The target is a PemK/MazF family toxin of a type II toxin-antitoxin system from Chloroflexota.

Target sequence: MVSLVARHSGAERLTMVGDIVILPFPYADSADAKPRPTVLLADVGNGRYADWIVCPVTTSKIPHLRAIPISPADLLAGSLDPDSKVRPDRLATLAESRFGNTVARLTDAKLAEILAAVRSQF

Starting binder: QDAKKAIIRIYEEDAKNAKKVAEESGQSKNIVEGAKYYLEIDSPKEDMPKPMYMFIKGEDAKKKAEKTKEFIEDLQQ

Computed backbone of the complex, before any changes:
Amino acid sequence: MVSLVARHSGAERLTMVGDIVILPFPYADSADAKPRPTVLLADVGNGRYADWIVCPVTTSKIPHLRAIPISPADLLAGSLDPDSKVRPDRLATLAESRFGNTVARLTDAKLAEILAAVRSQF
Amino acid sequence: QDAKKAIIRIYEEDAKNAKKVAEESGQSKNIVEGAKYYLEIDSPKEDMPKPMYMFIKGEDAKKKAEKTKEFIEDLQQ
């Protein structure tokens, strides 16, 4: 029995809840997929980087009641388009193998706000 | 209060009716081609499309669906 620490100091360099990663949303296995920033909400895989519950980030100016704006103060790291909004109503389950680069990471407070919005749908 | 929490059902196979309902309720972006598992989420909340659908694809789709259900249930505490 040797290693008790499997991500203690290196965890921030891997995918984590609250990271915003580029991926083809929604779940497109086809050529119509367009990469967009996407918030990681929960690891639902089996520990093999399988799958995450996610919701997308949009810059659409079309009003939507459930869209949550993201400002620079909401980010621990990285940056987003200043018109960025999360759509917590567009939940999806995506394989980690489809992830592109991590472009931002949310503060705990903003992540909690997004999760509360997700909860409010159920 | 028997309407406090969402009821989440996991289905396998033949999702054509669920896909049709999802499209008619504005949930077409939730649809995953080739998915054989889906969650039907029947929430007591009145301001959301009902039922909500999540379609899941892949060899581990049953486990993914079960974990997704657990995630949603944990949100409700």

Every structure and outcome here is computed, and none has been measured.

What happens with the binder mutations S43E and K64H? Ser43 hydrogen-bonds to the target backbone at Gln121 and Phe122, and Lys64 forms a salt bridge with target Asp51.

Prediction: The candidate comes out far behind the starting design, with no reliable placement. Glutamate may crowd the end of the target chain, and histidine probably weakens the charge pairing.

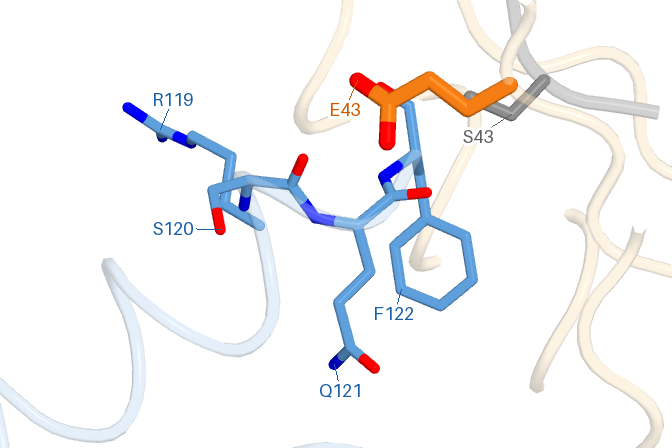
S43E near target Gln121 and Phe122, with the old side chain gray, the new one orange and target residues blue. Throughout, dashed lines are the polar contacts of just the one model drawn; the description keeps to bonds found in a majority of the models.

How about I41P, K45S and K64Y? Ile41, in a strand, touches target Phe122, Lys45 lies along target Ser120 to Phe122, and Lys64 pairs with target Asp51.

Prediction: Predicted binding is greatly reduced, and the complex is uncertain. Proline may disrupt the strand, though the three effects cannot be separated.

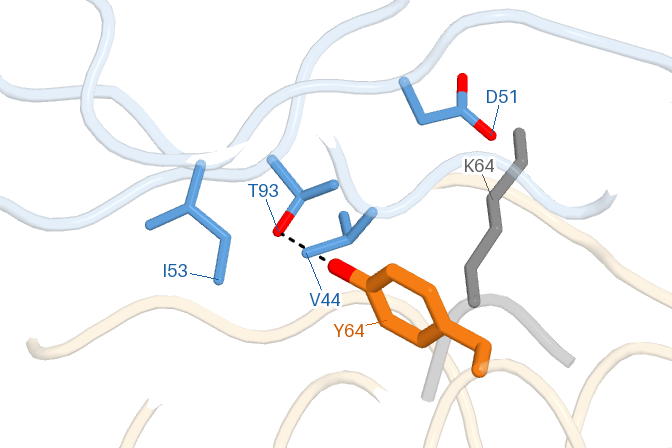
K64Y beside target Val44, Asp51, Ile53 and Thr93.

What do S28P, L39I and K63H do, at positions with no lasting target contact?

Prediction: The modelled interface improves, making this candidate the incumbent. Loop residue Pro28 meets target Ala28, while helical His63 rests against target Asn46 and hydrogen-bonds to the backbone of target Gly45. Either foothold could explain the gain.

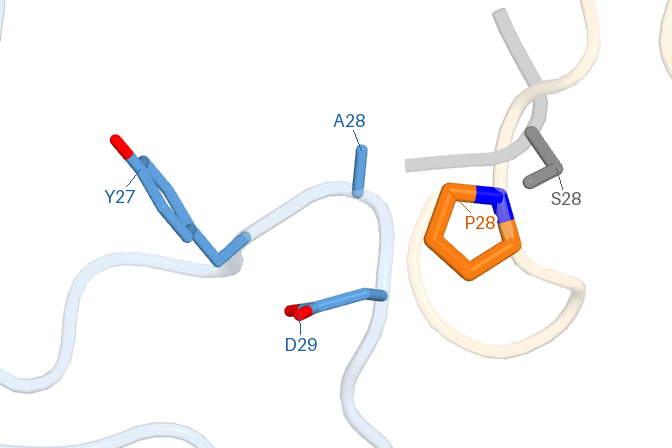
S28P near target Tyr27, Ala28 and Asp29.

What follows from K67Q, L75A and Q76V in the second helix? Lys67 touches target Val44, Leu75 meets target Val118 and Arg119, and Gln76 contacts target Arg119 and Phe122.

Prediction: The candidate underperforms badly in silico and cannot be placed reliably. Shrinking Leu75 may leave a hydrophobic patch uncovered.

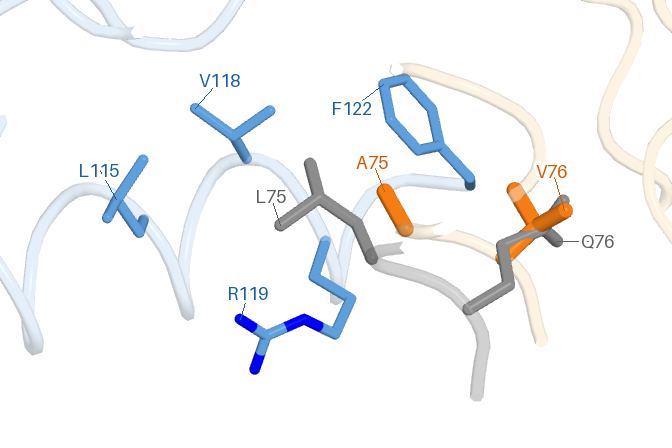
L75A and Q76V opposite target Val118, Arg119 and Phe122.

Where do I56L and K64L lead? Ile56 touches target Thr93, and Lys64 holds its salt bridge to target Asp51.

Prediction: The pair comes out behind. Both leucines keep those neighbours, but the salt bridge is gone and binder Phe71 leaves target Leu115. Perhaps too little new packing replaces the charge pair.

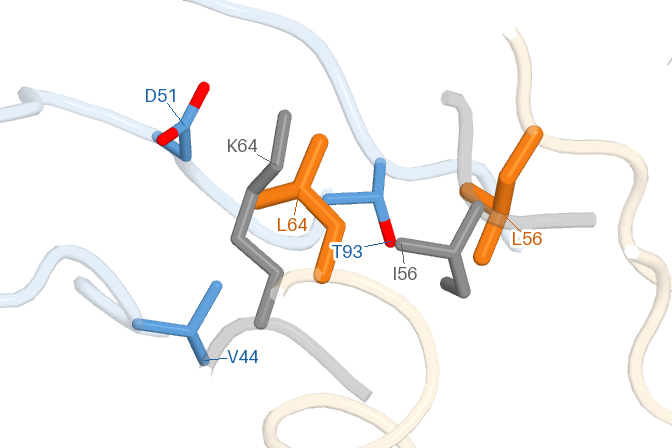
K64L and I56L with target Val44, Asp51 and Thr93.

How do M54F and E59N fare? Met54, in a strand, lies against target Leu91 and Ala92, while Glu59 grazes target Tyr49.

Prediction: The modelled interface deteriorates. Phe54 keeps the same partners, Asn59 has no lasting one, and binder Asp47 loses its salt bridge to target Arg66. A rigid ring may fit less easily than flexible methionine.

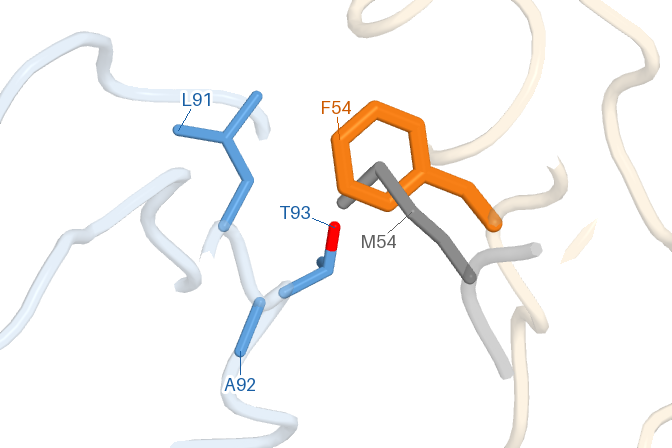
M54F beside target Leu91, Ala92 and Thr93.

What about K45V, L75H and Q76E? Lys45 hydrogen-bonds to the backbone of target Ser120, while Leu75 and Gln76 together cover target Val118, Arg119 and Phe122.

Prediction: Predicted binding is reduced. Val45 touches target Gln121, His75 shifts to target Phe122, and Glu76 disengages. Valine's side chain cannot donate a hydrogen bond, and histidine probably suits the nonpolar patch less well.

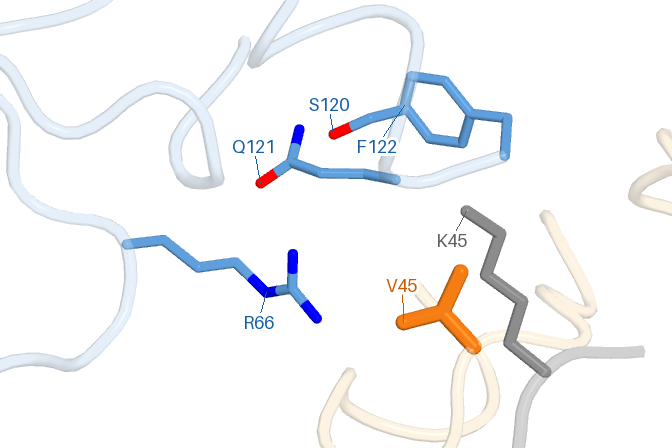
K45V near target Arg66, Ser120 and Gln121.

And K4Y with K45I? Lys4 has no regular target partner, whereas Lys45 bonds to target Ser120 and touches target Phe122.

Prediction: This candidate underperforms in silico, without a dependable placement. Losing the hydrogen-bond donor at position 45 is a plausible cause, although Tyr4 may contribute.

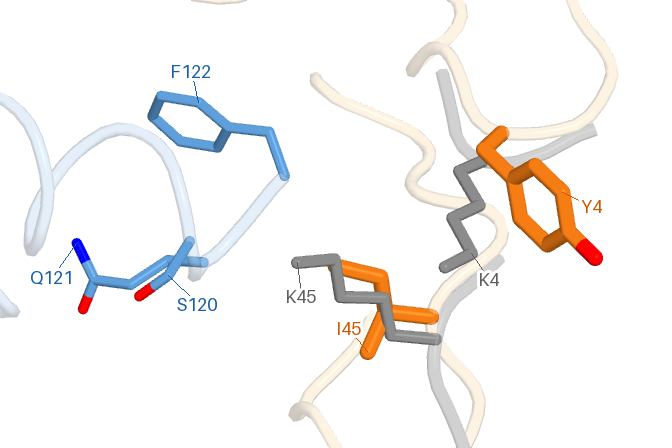
K45I and K4Y with target Ser120, Gln121 and Phe122.

What comes of Q27L and K64I? Binder Gln27 makes no lasting contact, and Lys64 pairs with target Asp51.

Prediction: The candidate comes out ahead and becomes the incumbent. Ile64 gives up the salt bridge but touches both Asp51 and Thr93 on the target, while Leu27 stays unengaged. Leucine at 64 did not reach that threonine, so isoleucine's shape may matter.

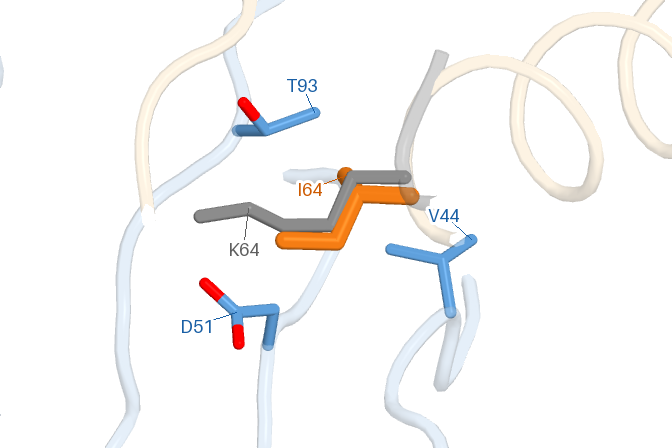
K64I among target Val44, Asp51 and Thr93.

How do the loop mutations I31G and M48F compare? Ile31 rests on target Tyr27, and Met48 skims target Gln121 and Phe122.

Prediction: They fall behind the incumbent. Both new residues make only glancing contact, although binder Leu27 and Pro28 now meet target Tyr27. Phenylalanine may adapt poorly to the end of the target chain.

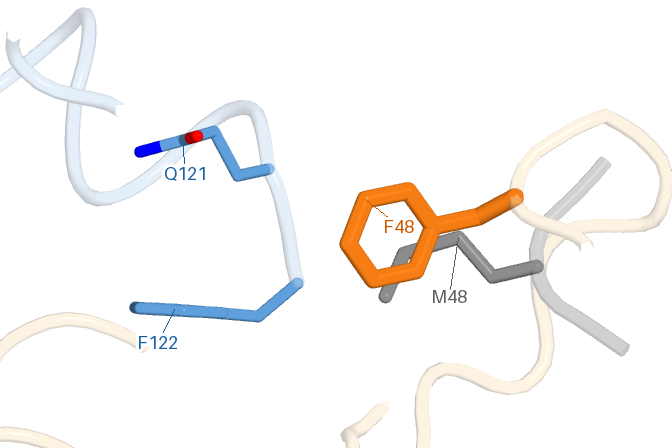
M48F beside target Gln121 and Phe122.

What if I31G comes with E13L and E59H? Ile31 touches target Tyr27, Glu13 has no regular partner, and Glu59 lies against target Tyr49.

Prediction: Predicted binding is improved, and all three are carried forward. His59 stays against target Tyr49, binder Leu27 and Pro28 again meet target Tyr27, and binder Met48 engages target Gln121. Glycine is thus tolerated, which casts suspicion on M48F in the previous candidate without showing which mutation helps here.

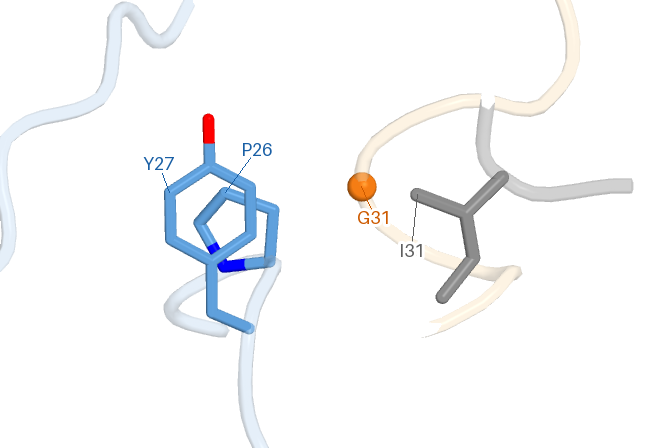
I31G next to target Pro26 and Tyr27.

What is the effect of P28D, L75I and Q76F? Pro28 touches target Tyr27, Leu75 meets target Val118 and Arg119, and Gln76 brushes target Arg119 and Phe122.

Prediction: The modelled interface deteriorates sharply. Ile75 and Phe76 remain engaged, but Asp28 only grazes target Ala28. Trading proline's contact with an aromatic ring for a charge may be costly.

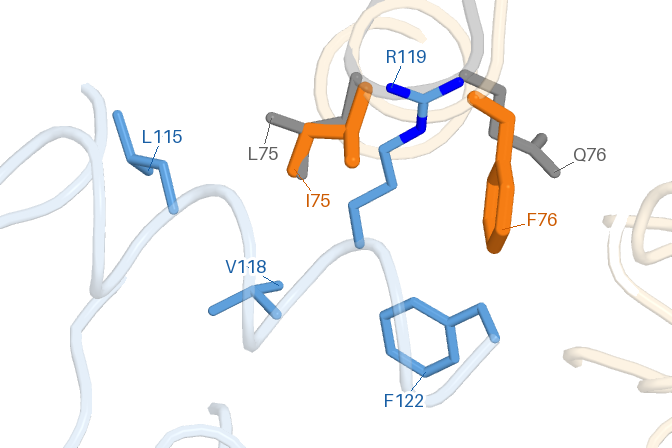
L75I and Q76F opposite target Val118, Arg119 and Phe122.

What about L27A and S43M? Binder Leu27 leans on target Tyr27, and Ser43 on target Phe122.

Prediction: The candidate comes out far behind. Ala27 loses its contact, and although Met43 keeps its partner, binder Met48 and Met52 leave target Gln121. As with glutamate earlier, position 43 may lack room for a longer side chain.

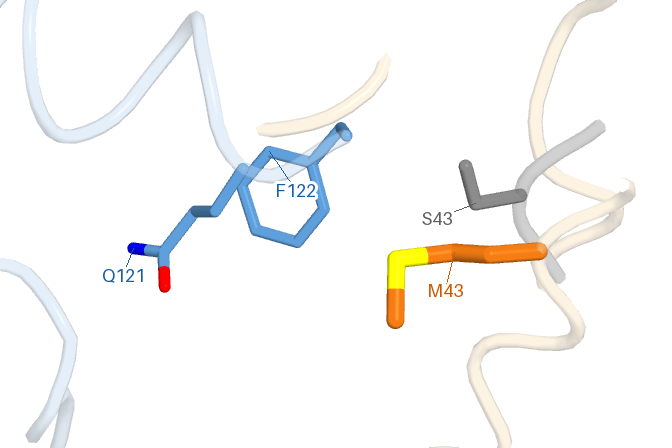
S43M beside target Gln121 and Phe122.

How do M52Y, D60A and H63L perform? Met52 touches target Gln121 and Phe122, Asp60 hydrogen-bonds to target Asn46, and His63 to the backbone of target Gly45.

Prediction: They underperform in silico. Ala60 and Leu63 still touch target Asn46, but both hydrogen bonds vanish. A new one from Tyr52 to the backbone of target Leu91 apparently does not compensate.

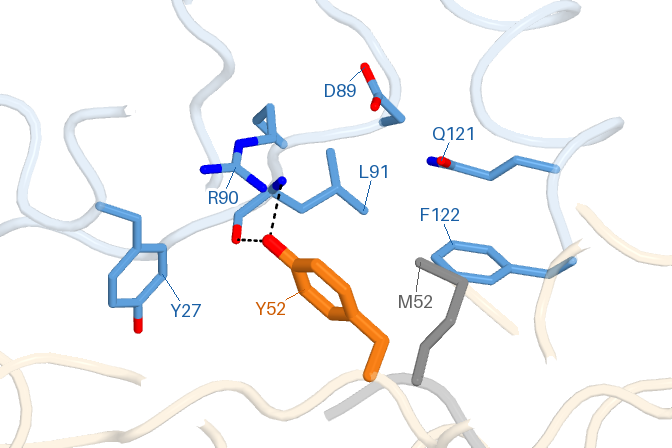
M52Y among target Leu91, Gln121 and Phe122.

Where do N30D, H59E and H63E lead? Asn30 skims target Pro26 and Ala28, His59 touches target Tyr49, and His63 engages target Gly45 and Asn46.

Prediction: Predicted binding is greatly reduced, even though the new residues hydrogen-bond to target Ala33, Tyr49 and Asn46, respectively. Three added carboxylates may be costly to strip of water, and target Asp51 may repel the nearer ones.

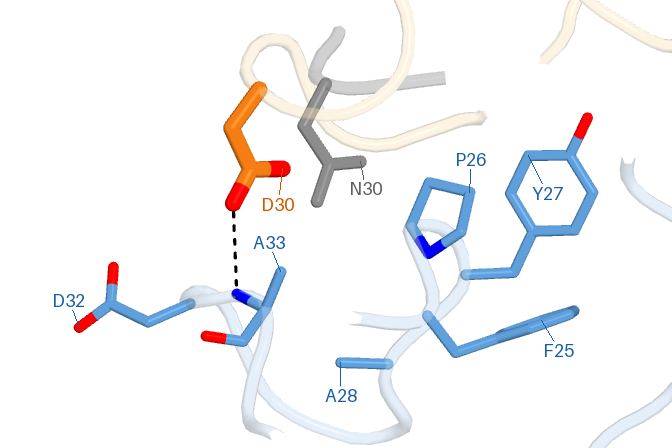
N30D near target Pro26, Ala28 and Ala33.

What do K16E and K45R bring? Lys16 has no lasting contact, while Lys45 bonds to the backbone of target Ser120 and touches target Phe122.

Prediction: This candidate outperforms the incumbent in silico and replaces it. Arg45 preserves the hydrogen bond but sits near the like-charged target Arg66, and Glu16 stays unengaged. The contacts do not explain the gain.

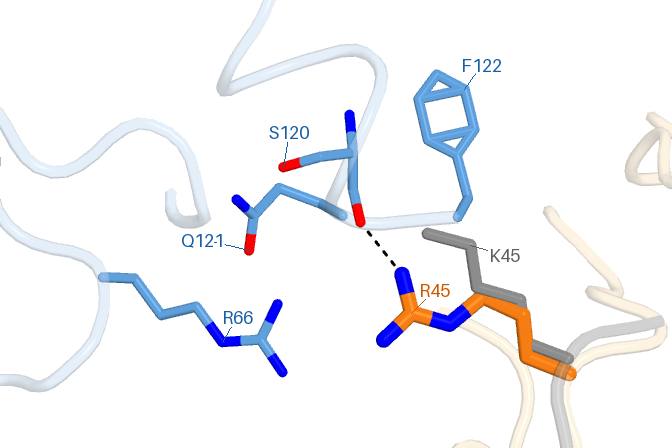
K45R with target Arg66, Ser120 and Phe122.

And P28A with R45V? Pro28 rests on target Tyr27, and Arg45 bonds to target Ser120.

Prediction: The modelled interface deteriorates markedly, and the binder shifts. Ala28 makes only faint contact, while Val45 touches target Gln121 and Phe122 without the hydrogen bond. Two loop anchors probably weaken at once.

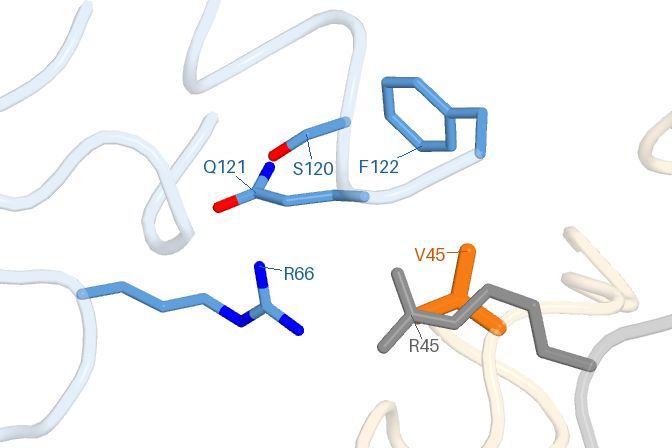
R45V near target Ser120, Gln121 and Phe122.

What happens with H59T, I64Q and Q76W? His59 touches target Tyr49, Ile64 target Asp51 and Thr93, and Gln76 target Arg119 and Phe122.

Prediction: The candidate falls far behind. Thr59 and Trp76 keep those partners, while Gln64 meets target Val44 and hydrogen-bonds to target Asp51 but leaves target Thr93. Lost nonpolar packing may contribute, though the contacts hardly explain so large a drop.

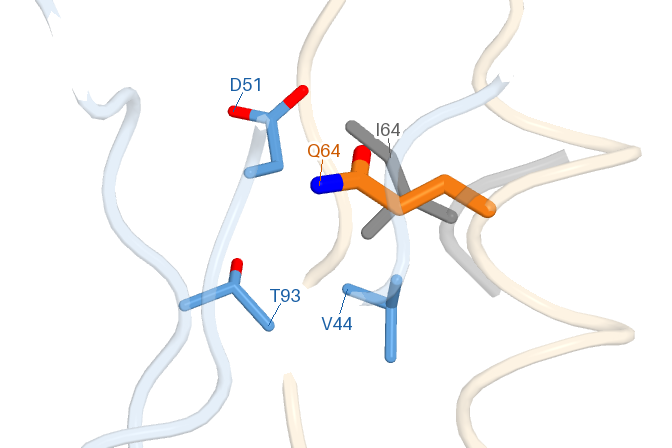
I64Q beside target Val44, Asp51 and Thr93.

How about M48E, H59Q and I72E? Met48 and Ile72 both lie against target Phe122, and His59 against target Tyr49.

Prediction: Predicted binding is severely reduced, and no trustworthy complex emerges. Two negative charges probably spoil the hydrophobic surroundings of target Phe122.

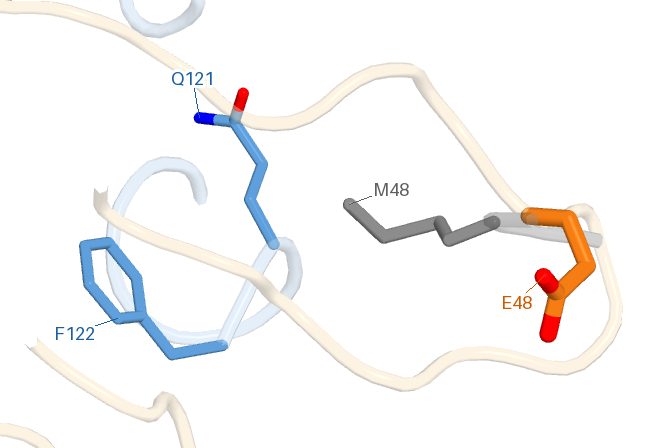
M48E next to target Gln121 and Phe122.

The best design overall comes out far ahead of the start in the prediction, with a confidently modelled interface. It carries E13L, K16E, Q27L, S28P, I31G, L39I, K45R, E59H, K63H and K64I.

Final binder: QDAKKAIIRIYELDAENAKKVAEESGLPKNGVEGAKYYIEIDSPREDMPKPMYMFIKGHDAKHIAEKTKEFIEDLQQ

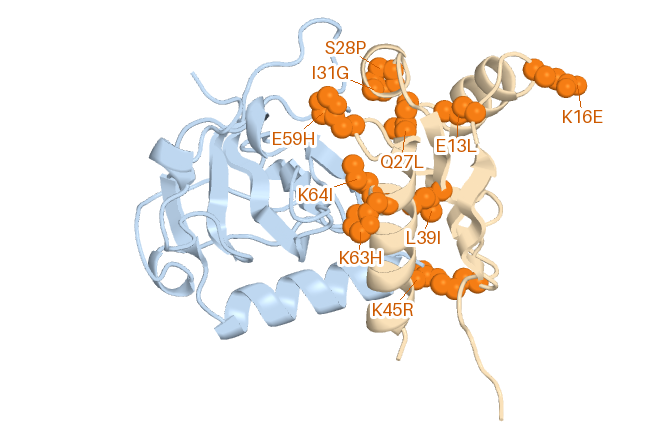
The final complex, with the target pale blue, the binder pale orange and side chains that differ from the start as orange spheres.

The predictions favor a binder that surrounds target Phe122 with nonpolar side chains, here Ile41, Met48, Met52, Ile72 and Leu75, alongside a small Ser43 and a long hydrogen-bond donor at 45 for the backbone of target Ser120. In and near the second helix, they favor His59 against target Tyr49, polar Asp60 and His63 at target Asn46 and Gly45, branched Ile64 reaching target Thr93, and aromatic Phe71 over target Ile53 and Leu115. Binder Leu27 and Pro28 give target Tyr27 a nonpolar partner.

Because the mutations come in groups, these individual preferences remain inferences. The predictions argue against acidic residues around target Phe122, bulk at binder position 43, nonpolar residues at 45, and replacing Pro28 or Leu75.